A phenylalanine on a target helix, with acidic and basic side chains nearby, is the landmark of this site on a bacterial type 1 glutamine amidotransferase. The binder is a helical minibinder of 69 residues. Every structure and outcome here comes from computation, with no laboratory measurement behind it.

Target sequence: MTHQENEQPLEGKRAAVAIGPLFEDIEALYPLYRLREAGAEVQVIGSEAGTSLTGKKGDELETEAAASDLSAGDLDLLVIAGGFGPDKLRRDEGLLGLVRELDEQGKPIAFICHGGWVPASADIVAGRRVTGNPSIADDMRNAGAQWEDAEVVVDGNLVSSRKPDDLPAFLHATIDVVAHAPAAA

Starting binder: GYDKAVKALREFADSGGDPEYREKFADVLQEYLKDKGHNLSLEQIRKIIEIIAENLSEIDFIIRQFRDW

Predicted complex (target, then binder):
């Protein structure tokens, strides 16, 4: 592994990609495979384990665990895909609890498109810099967030982006934040 | 396109989920997504509509999704 020593920057890391019904297909699939390429163990989660969910463009993904089955100690990263799914995910108390625990421990939480509704409902965005789908800007501002219209916003452990075209920048920033997070600090 | 898909959705919702309106919506939605480059079978479309039908209280958000579908 000569010139490729850093192609596995997330080796030993555990990530979850959270989806709900009618998720934005590429906003789940791209993080899933890109994080695996970076060396992470990645699982798909939702509100119920073992459920096949259908994306807006017909792709199907099976959830491996319910969010309520996990604790922050099980993960190094949570990614929240957009689409219609976040409207259901933001009502999942198990997921909101997981989000709050991860944030309390300073662990990376990455969200894209409408995915920002989840950390907003978890009440962790006040005073934090975020972006997302323009349709949630007022919601995020009303939750106390500092809204920016940018391809990617990184604020500590929070990484956010707006839409599918932002996915390369979104994952680049996410991997960087996870790889450079202080160990047990 | 978009206007036709939204009209079919609203008619399906107003019908209370009537099977005839569901199939009309399925045909319209399949054509709309095909025009956007997504070739889904009617089986896949009906599965999407089943999910939509379970979430009609959020119809305005579902309609917004159509623009970027």
């Amino acid at each position: 592994m000569t010139h490729q020593e850093n192609e596995q920057p997330l080796e030993g890391k555990r990530a979850a990609v959270a989806i709900g019904p009618l998720f934005e297909d590429i906003e789940a699939l791209y993080p899933l495979y890109r994080l695996r390429e970076a060396g992470a163990e990645v699982q798909v989660i939702g509100s119920e384990a073992g459920t096949s969910l259908t994306g807006k463009k017909g792709d199907e993904l099976e959830t491996e665990a319910a969010a309520s089955d996990l604790s922050a100690g099980d993960l190094d990263l949570l990614v929240i895909a957009g689409g219609f799914g976040p409207d259901k995910l933001r009502r999942d108390e198990g997921l909101l609890g997981l989000v709050r625990e991860l944030d309390e421990q300073g662990k990376p939480i990455a969200f894209i498109c409408h995915g920002g509704w989840v950390p907003a409902s978890a009440d962790i965005v006040a005073g934090r810099r975020v972006t997302g789908n323009p349709s949630i800007a007022d919601d995020m501002r009303n939750a106390g967030a500092q809204w920016e219209d940018a391809e990617v916003v990184v604020d500590g452990n929070l990484v956010s982006s707006r839409k599918p075209d932002d996915l390369p920048a979104f994952l680049h920033a996410t991997i960087d934040v996870v790889a450079h997070a202080p160990a047990a600090a | 396109g978009y206007d036709k898909a939204v009209k079919a959705l609203r008619e399906f919702a107003d019908s209370g989920g009537d099977p005839e309106y569901r199939e009309k919506f399925a045909d319209v939605l399949q054509e709309y997504l095909k025009d956007k480059g997504h070739n889904l079978s009617l089986e896949q479309i009906r599965k999407i509509i089943e999910i939509i039908a379970e979430n009609l209280s959020e119809i305005d958000f579902i309609i917004r999704q159509f623009r970027d579908w």

In the starting model, binder residues Asn55, Glu58, Phe61 and Ile62 gather around that phenylalanine, Phe84. The binder's Ile48 and Ile51 rest on target Leu22, while its His38, Leu40, Gln65 and Trp69 meet the target loop bearing Lys56 and Lys57. Each mutant is compared with the parent sequence, meaning the best binder so far.

What does I48P/I52R/Q65G/W69Y do to the starting binder?

Result: This mutant is predicted to bind far worse, and it cannot be placed reliably on the target. In the parent sequence, Ile48 contacts target Leu22, while Gln65 and Trp69 hydrogen-bond to target Lys56. Proline and glycine both tend to destabilize helices, a plausible cause, though the four mutations cannot be judged separately.

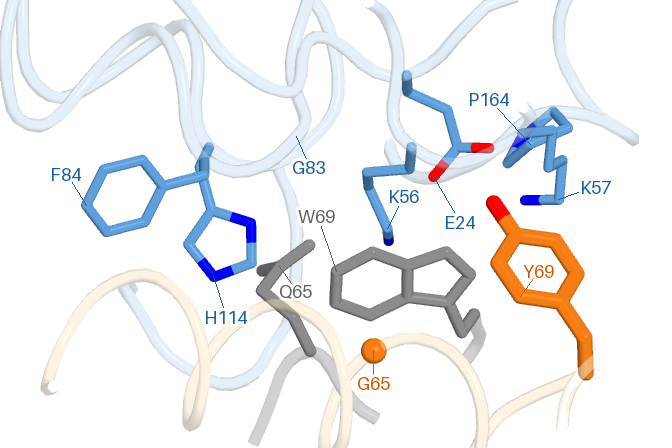
W69Y and Q65G, laid onto the parent sequence's pose near target Lys56, Lys57 and Phe84, with old side chains gray, new ones orange and target residues blue. These views use one predicted model apiece and draw its polar contacts as dashes; the discussion ignores those that don't recur across predictions.

How does N55Y, in binder helix 3, fare?

Result: It is predicted to bind worse. Asn55 lies against target Phe84 and hydrogen-bonds to Lys88, whereas tyrosine turns to target Asp87. Binder Glu54 gains a salt bridge to Lys88, but binder Glu58 loses its bridge to target Arg91, suggesting that the large ring disturbs its neighbors.

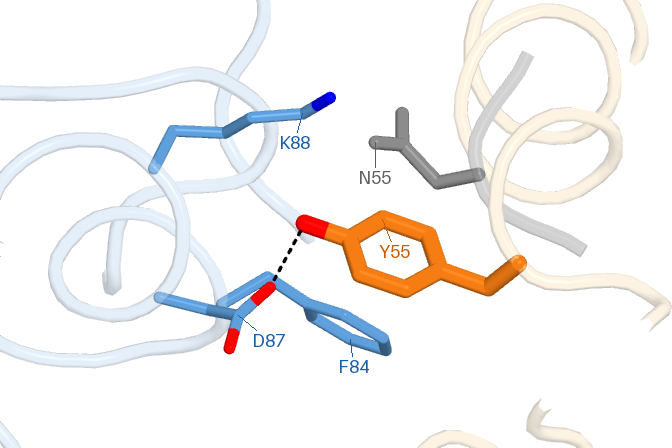
N55Y beside target Phe84, Asp87 and Lys88.

What follows when L40T/F61Y introduces two hydroxyl groups?

Result: Predicted binding is worse. Thr40 trades leucine's packing against target Lys57 for a hydrogen bond to its backbone. Tyr61 keeps the old ring's contacts with target Phe84, Asp87, His114 and Trp117 and bonds to the Gly83 backbone. The new bonds may not repay the cost of removing polar groups from water.

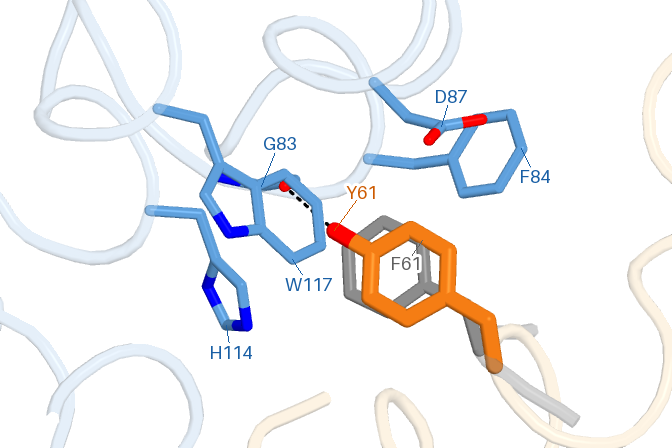
F61Y among target Gly83, Phe84, Asp87, His114 and Trp117.

Does I62L, an exchange of isomers in helix 4, matter?

Result: The mutant is predicted to bind better and becomes the parent sequence. Both side chains touch target Phe84, so the contacts alone do not explain the gain. Leucine may fit the ring more comfortably, and it generally suits a helix better than isoleucine does.

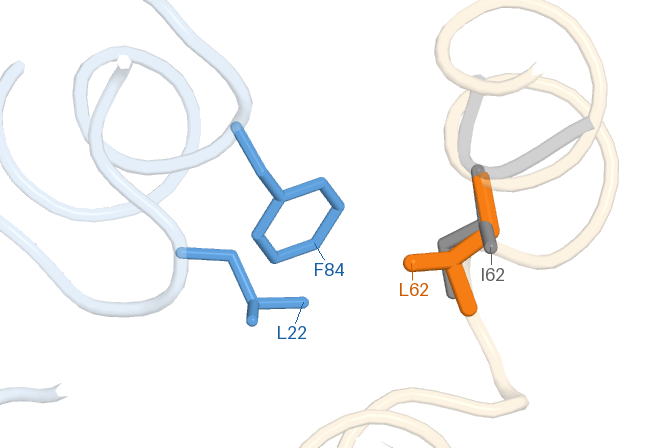
I62L near target Leu22 and Phe84.

What is the effect of Q65M, one turn along that helix?

Result: Predicted binding is essentially unchanged, and Gln65 stays. Methionine gives up the hydrogen bond to target Lys56 but still lies against Lys56, Gly83 and Phe84. Either that bond is worth little or nonpolar contact makes up for it.

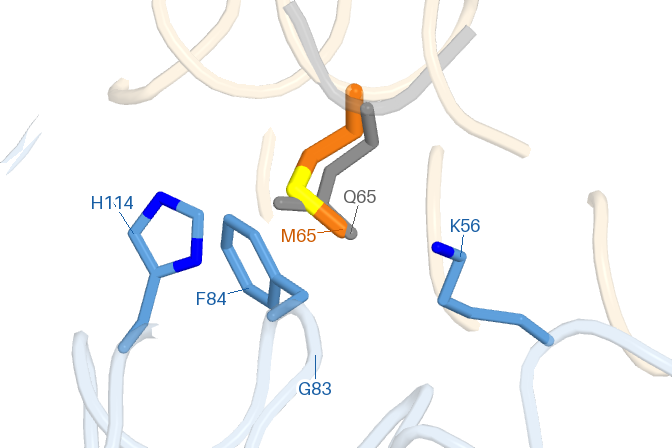
Q65M with target Lys56, Gly83, Phe84 and His114.

How does L33Q/F61I/D68Y/W69Y compare with the parent sequence?

Result: It is predicted to bind far worse, with no dependable docked arrangement. Binder Leu33 and Asp68 only graze the target beforehand, but Phe61 occupies the patch around target Phe84 and Trp117, and Trp69 engages target Leu22, Lys56 and Lys57. Replacing these two aromatics may be the larger cost, although neither mutation is isolated.

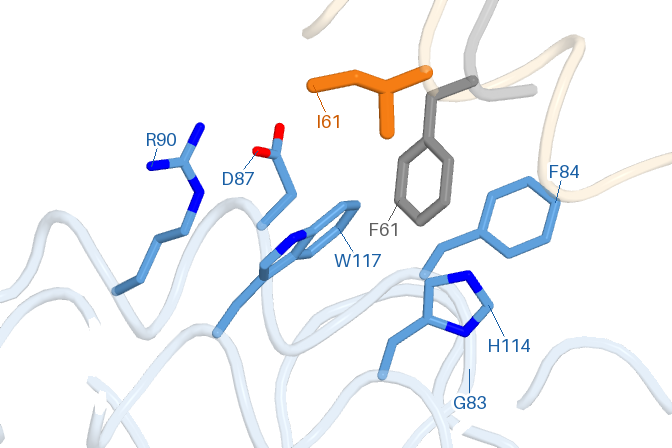
F61I near target Phe84, Asp87, His114 and Trp117.

What happens when Q44H/Q65F replaces two glutamines with rings?

Result: Much worse binding is predicted. His44 reaches target Thr54 and the Gly55 backbone, where glutamine only brushes Gly58. Phe65 keeps its packing partners but cannot hydrogen-bond to target Lys56, and binder Glu58 slips off target Phe84. Since methionine loses the same bond harmlessly, ring bulk is a likelier problem, though His44 may contribute.

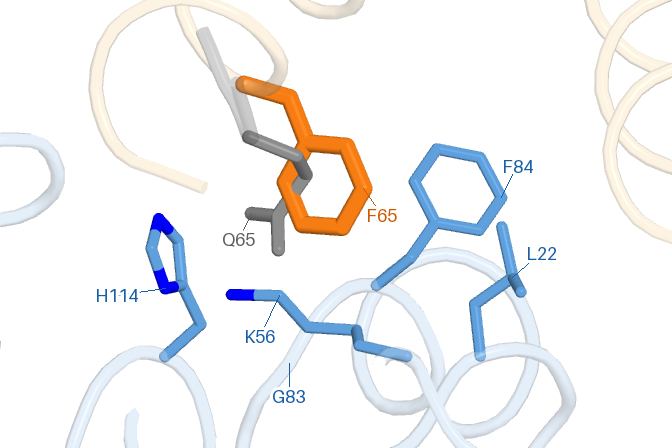
Q65F among target Leu22, Lys56, Gly83 and Phe84.

Where does moving a negative charge, through L40E/E58Q, leave the design?

Result: The mutant is predicted to bind far worse, and its position on the target is uncertain. It removes the leucine resting on target Lys57 and the charge that pairs with target Arg91. Either loss could matter, and any relief of repulsion between binder Glu58 and target Asp87 appears insufficient.

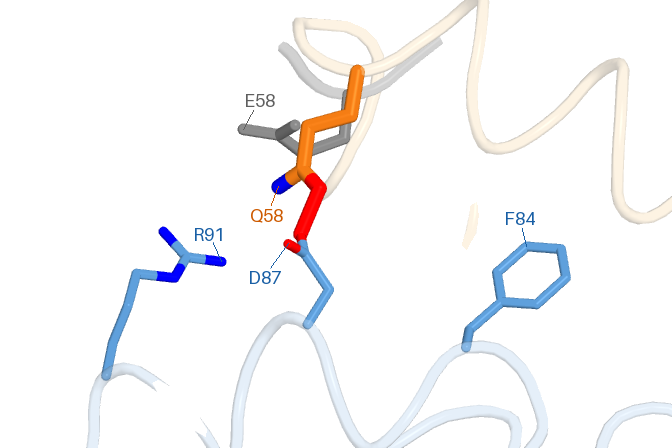
E58Q beside target Phe84, Asp87 and Arg91.

What does Q65Y do by itself?

Result: It is predicted to bind far worse. Tyrosine retains glutamine's contacts, including a hydrogen bond to target Lys56, and also reaches target His114, so no lost contact explains the drop. Taken with the Phe65 mutant, this suggests that a rigid aromatic ring fits poorly here.

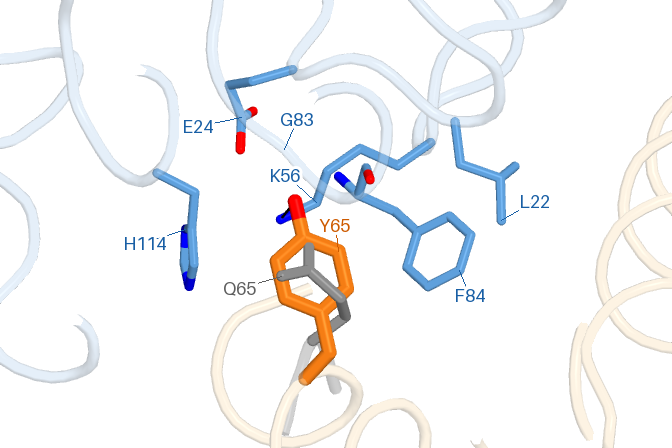
Q65Y with target Lys56, Gly83, Phe84 and His114.

How does the binder respond to I48F/Q65E?

Result: Predicted binding is far worse, and no trustworthy complex emerges. Phe48 enlarges a side chain that meets target Leu22 in the parent sequence, while Glu65 puts a charge where glutamine lies against target Lys56, Gly83 and Phe84. Crowding or charge burial could be responsible, despite the nearby lysine.

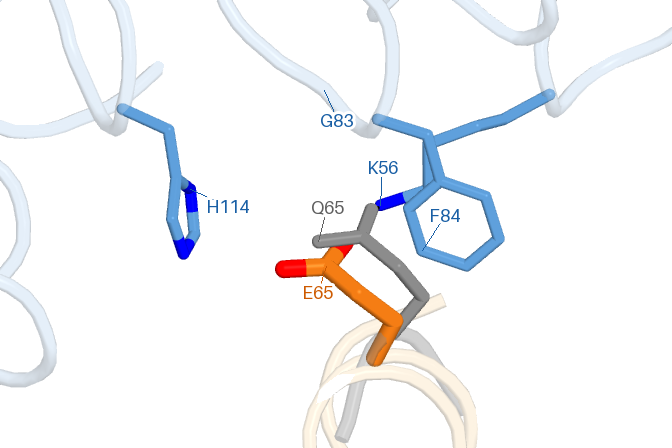
Q65E near target Lys56, Gly83, Phe84 and His114.

What comes of D3E/Q44R/I51A/Q65M?

Result: This mutant is predicted to bind better, and all four mutations enter the parent sequence. Unlike glutamine, Arg44 forms a salt bridge with target Asp59 and a hydrogen bond to the Lys57 backbone. The smaller Ala51 keeps target Leu22 but leaves Thr54, and binder Ile48 shifts from Leu22 to target Lys56 and Lys57. Glu3 makes no lasting contact and Q65M alone is neutral, so positions 44 and 51 are plausible contributors, neither proven.

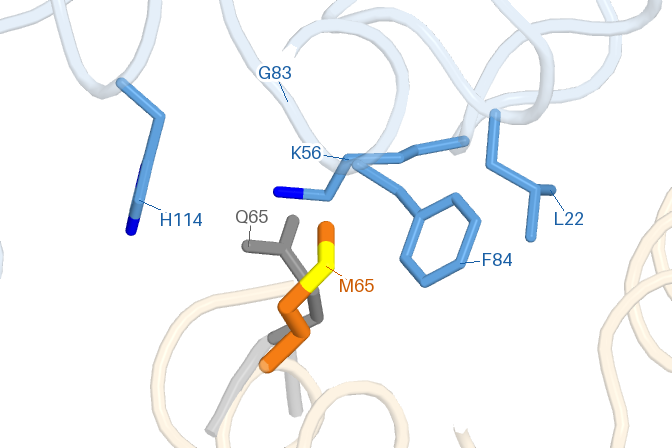
Q65M among target Leu22, Lys56, Gly83 and Phe84.

What if I52V/E58N shortens two side chains?

Result: The design is predicted to bind worse. Val52 still touches target Leu22. Asn58 stays against target Phe84 and replaces an unfavorable approach to Asp87 with a hydrogen bond, but forfeits the Arg91 salt bridge. That bridge may be worth more, although the smaller valine could also cost something.

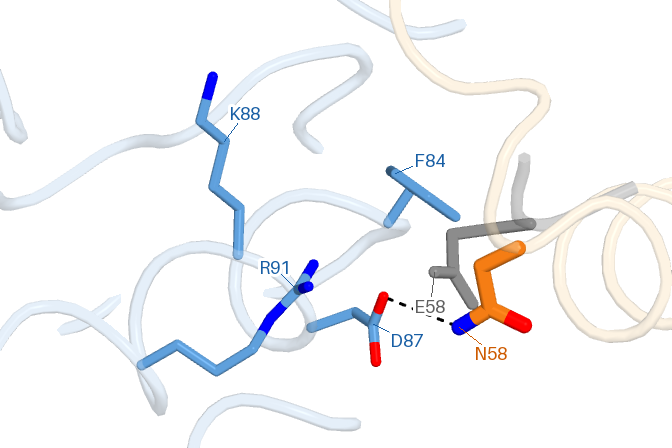
E58N with target Phe84, Asp87, Lys88 and Arg91.

How does S57D/F61L perform?

Result: Better binding is predicted, and both mutations are carried forward. Ser57 scarcely reaches target Lys88, whereas Asp57 forms salt bridges with Lys88 and Arg91. Leu61 holds target Phe84, Asp87 and Trp117 but releases His114, which binder Met65 picks up as it leaves target Lys56. Charge pairing is an attractive explanation, but the repacking may help too.

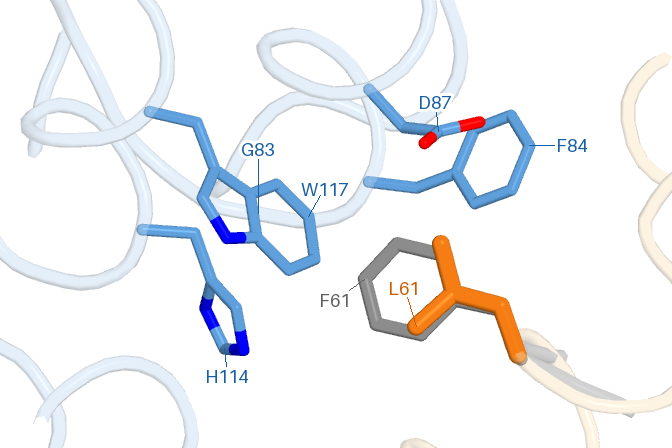
F61L among target Phe84, Asp87, His114 and Trp117.

What does N55Y/D57Q do in this background?

Result: It is predicted to bind far worse. Tyr55 touches target Pro21, Phe84 and Lys88 without asparagine's hydrogen bond to the lysine. Gln57 loses the aspartate's salt bridges, and binder Glu58 comes away from Phe84. The target's basic patch probably suffers from losing its polar partners.

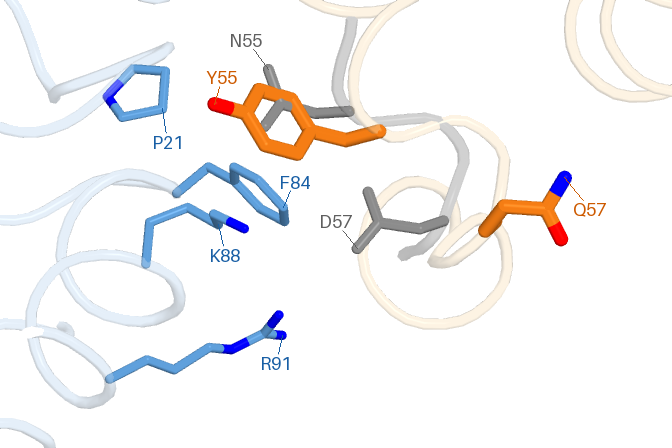
N55Y and D57Q near target Pro21, Phe84, Lys88 and Arg91.

What is the outcome of L40K, in a binder loop?

Result: The prediction is about level, so Leu40 is retained. Lysine lies against target Lys57 as leucine does, perhaps using its hydrocarbon stem while keeping the charges apart. Binder Arg44 moves its hydrogen bond from the backbone of target Lys57 to that of Gly58.

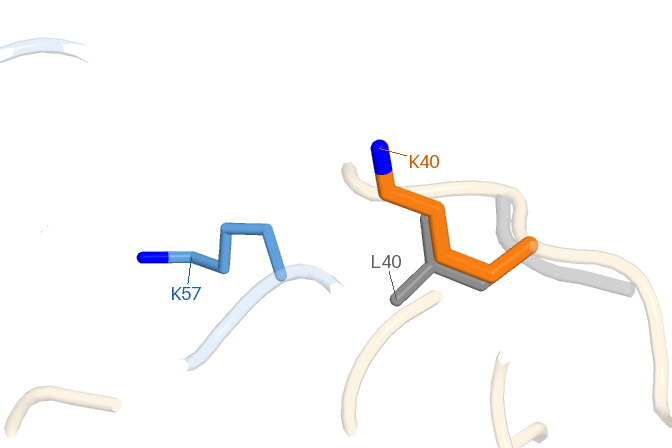
L40K beside target Lys57.

How does R44Q/A51V change the picture?

Result: This mutant is predicted to bind worse. Gln44 only skims target Gly58, losing arginine's links to Asp59 and the Lys57 backbone. Val51 still meets target Leu22, but binder Ile48 and Ile52 lose their packing. Both the missing charge and the added bulk could loosen helix 3 from the target.

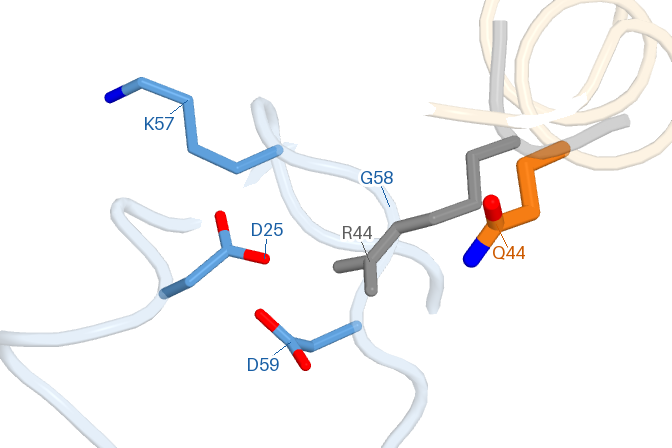
R44Q with target Asp25, Lys57, Gly58 and Asp59.

What about R44K alone?

Result: It is predicted to bind about as well, and the parent sequence keeps Arg44. Lysine preserves the salt bridge to target Asp59 and the contact with Gly58 but lacks the bond to the Lys57 backbone. A long, positive side chain therefore seems more important than that hydrogen bond.

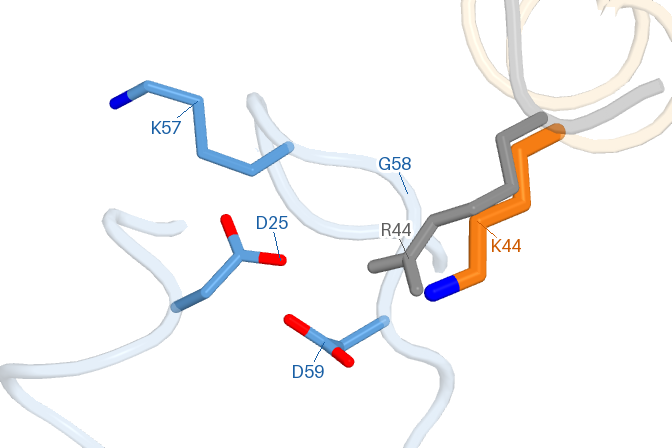
R44K near target Asp25, Lys57, Gly58 and Asp59.

How does R44H/L61F turn out?

Result: Predicted binding is worse. Shorter and mostly uncharged, His44 loses the interactions with target Asp59 and Lys57. Phe61 regains target His114, while binder Met65 moves back to target Lys56. The lost salt bridge fits the other results at position 44, but the restored ring may share responsibility.

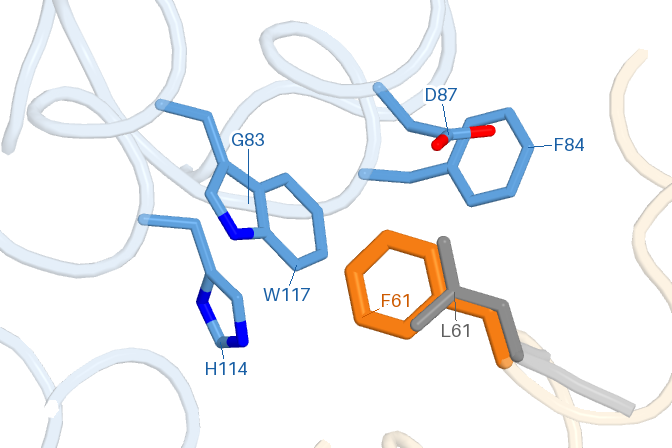
L61F among target Phe84, Asp87, His114 and Trp117.

The best design overall carries D3E/Q44R/I51A/S57D/F61L/I62L/Q65M. It is predicted to bind far better than the starting binder, and its interface is modelled with confidence.

Final binder: GYEKAVKALREFADSGGDPEYREKFADVLQEYLKDKGHNLSLERIRKIIEAIAENLDEIDLLIRMFRDW

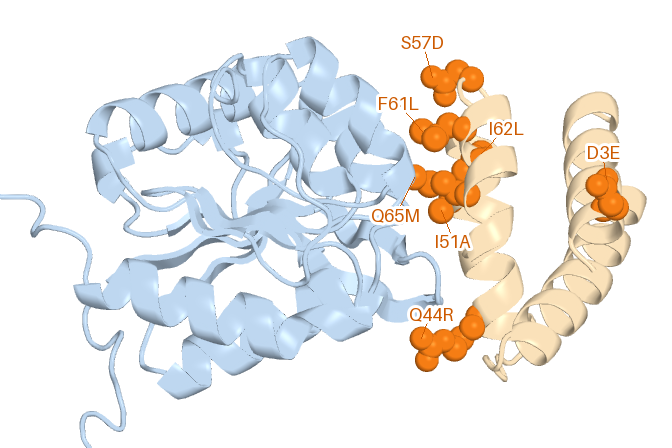
The whole final complex, with the target pale blue, the binder pale orange and side chains that differ from the start as orange spheres.

Against this target, the predictions favor a nonpolar cluster around Phe84, flanked by matched charges. Binder helix 4 supplies Leu61, Leu62 and a flexible residue at 65, methionine or glutamine, covering target Phe84 and reaching toward His114 and Trp117. Leucine at 62 is the only gain isolated by a single mutation. Beside the cluster, binder Asn55 and acidic residues at 57 and 58 complement target Lys88 and Arg91.

Across the interface, the predictions favor arginine or lysine at binder position 44 to pair with target Asp59. Binder Ile48 and Trp69 hold the target's Lys56 and Lys57 loop, binder Ala51 and Ile52 cover target Leu22, and position 40 accepts leucine or lysine. The models argue against tyrosine at 55 and aromatic rings at 65. With less certainty, because the mutations come in groups, they also argue against neutralizing positions 44, 57 or 58, replacing Trp69, and putting proline or glycine in the contact helices.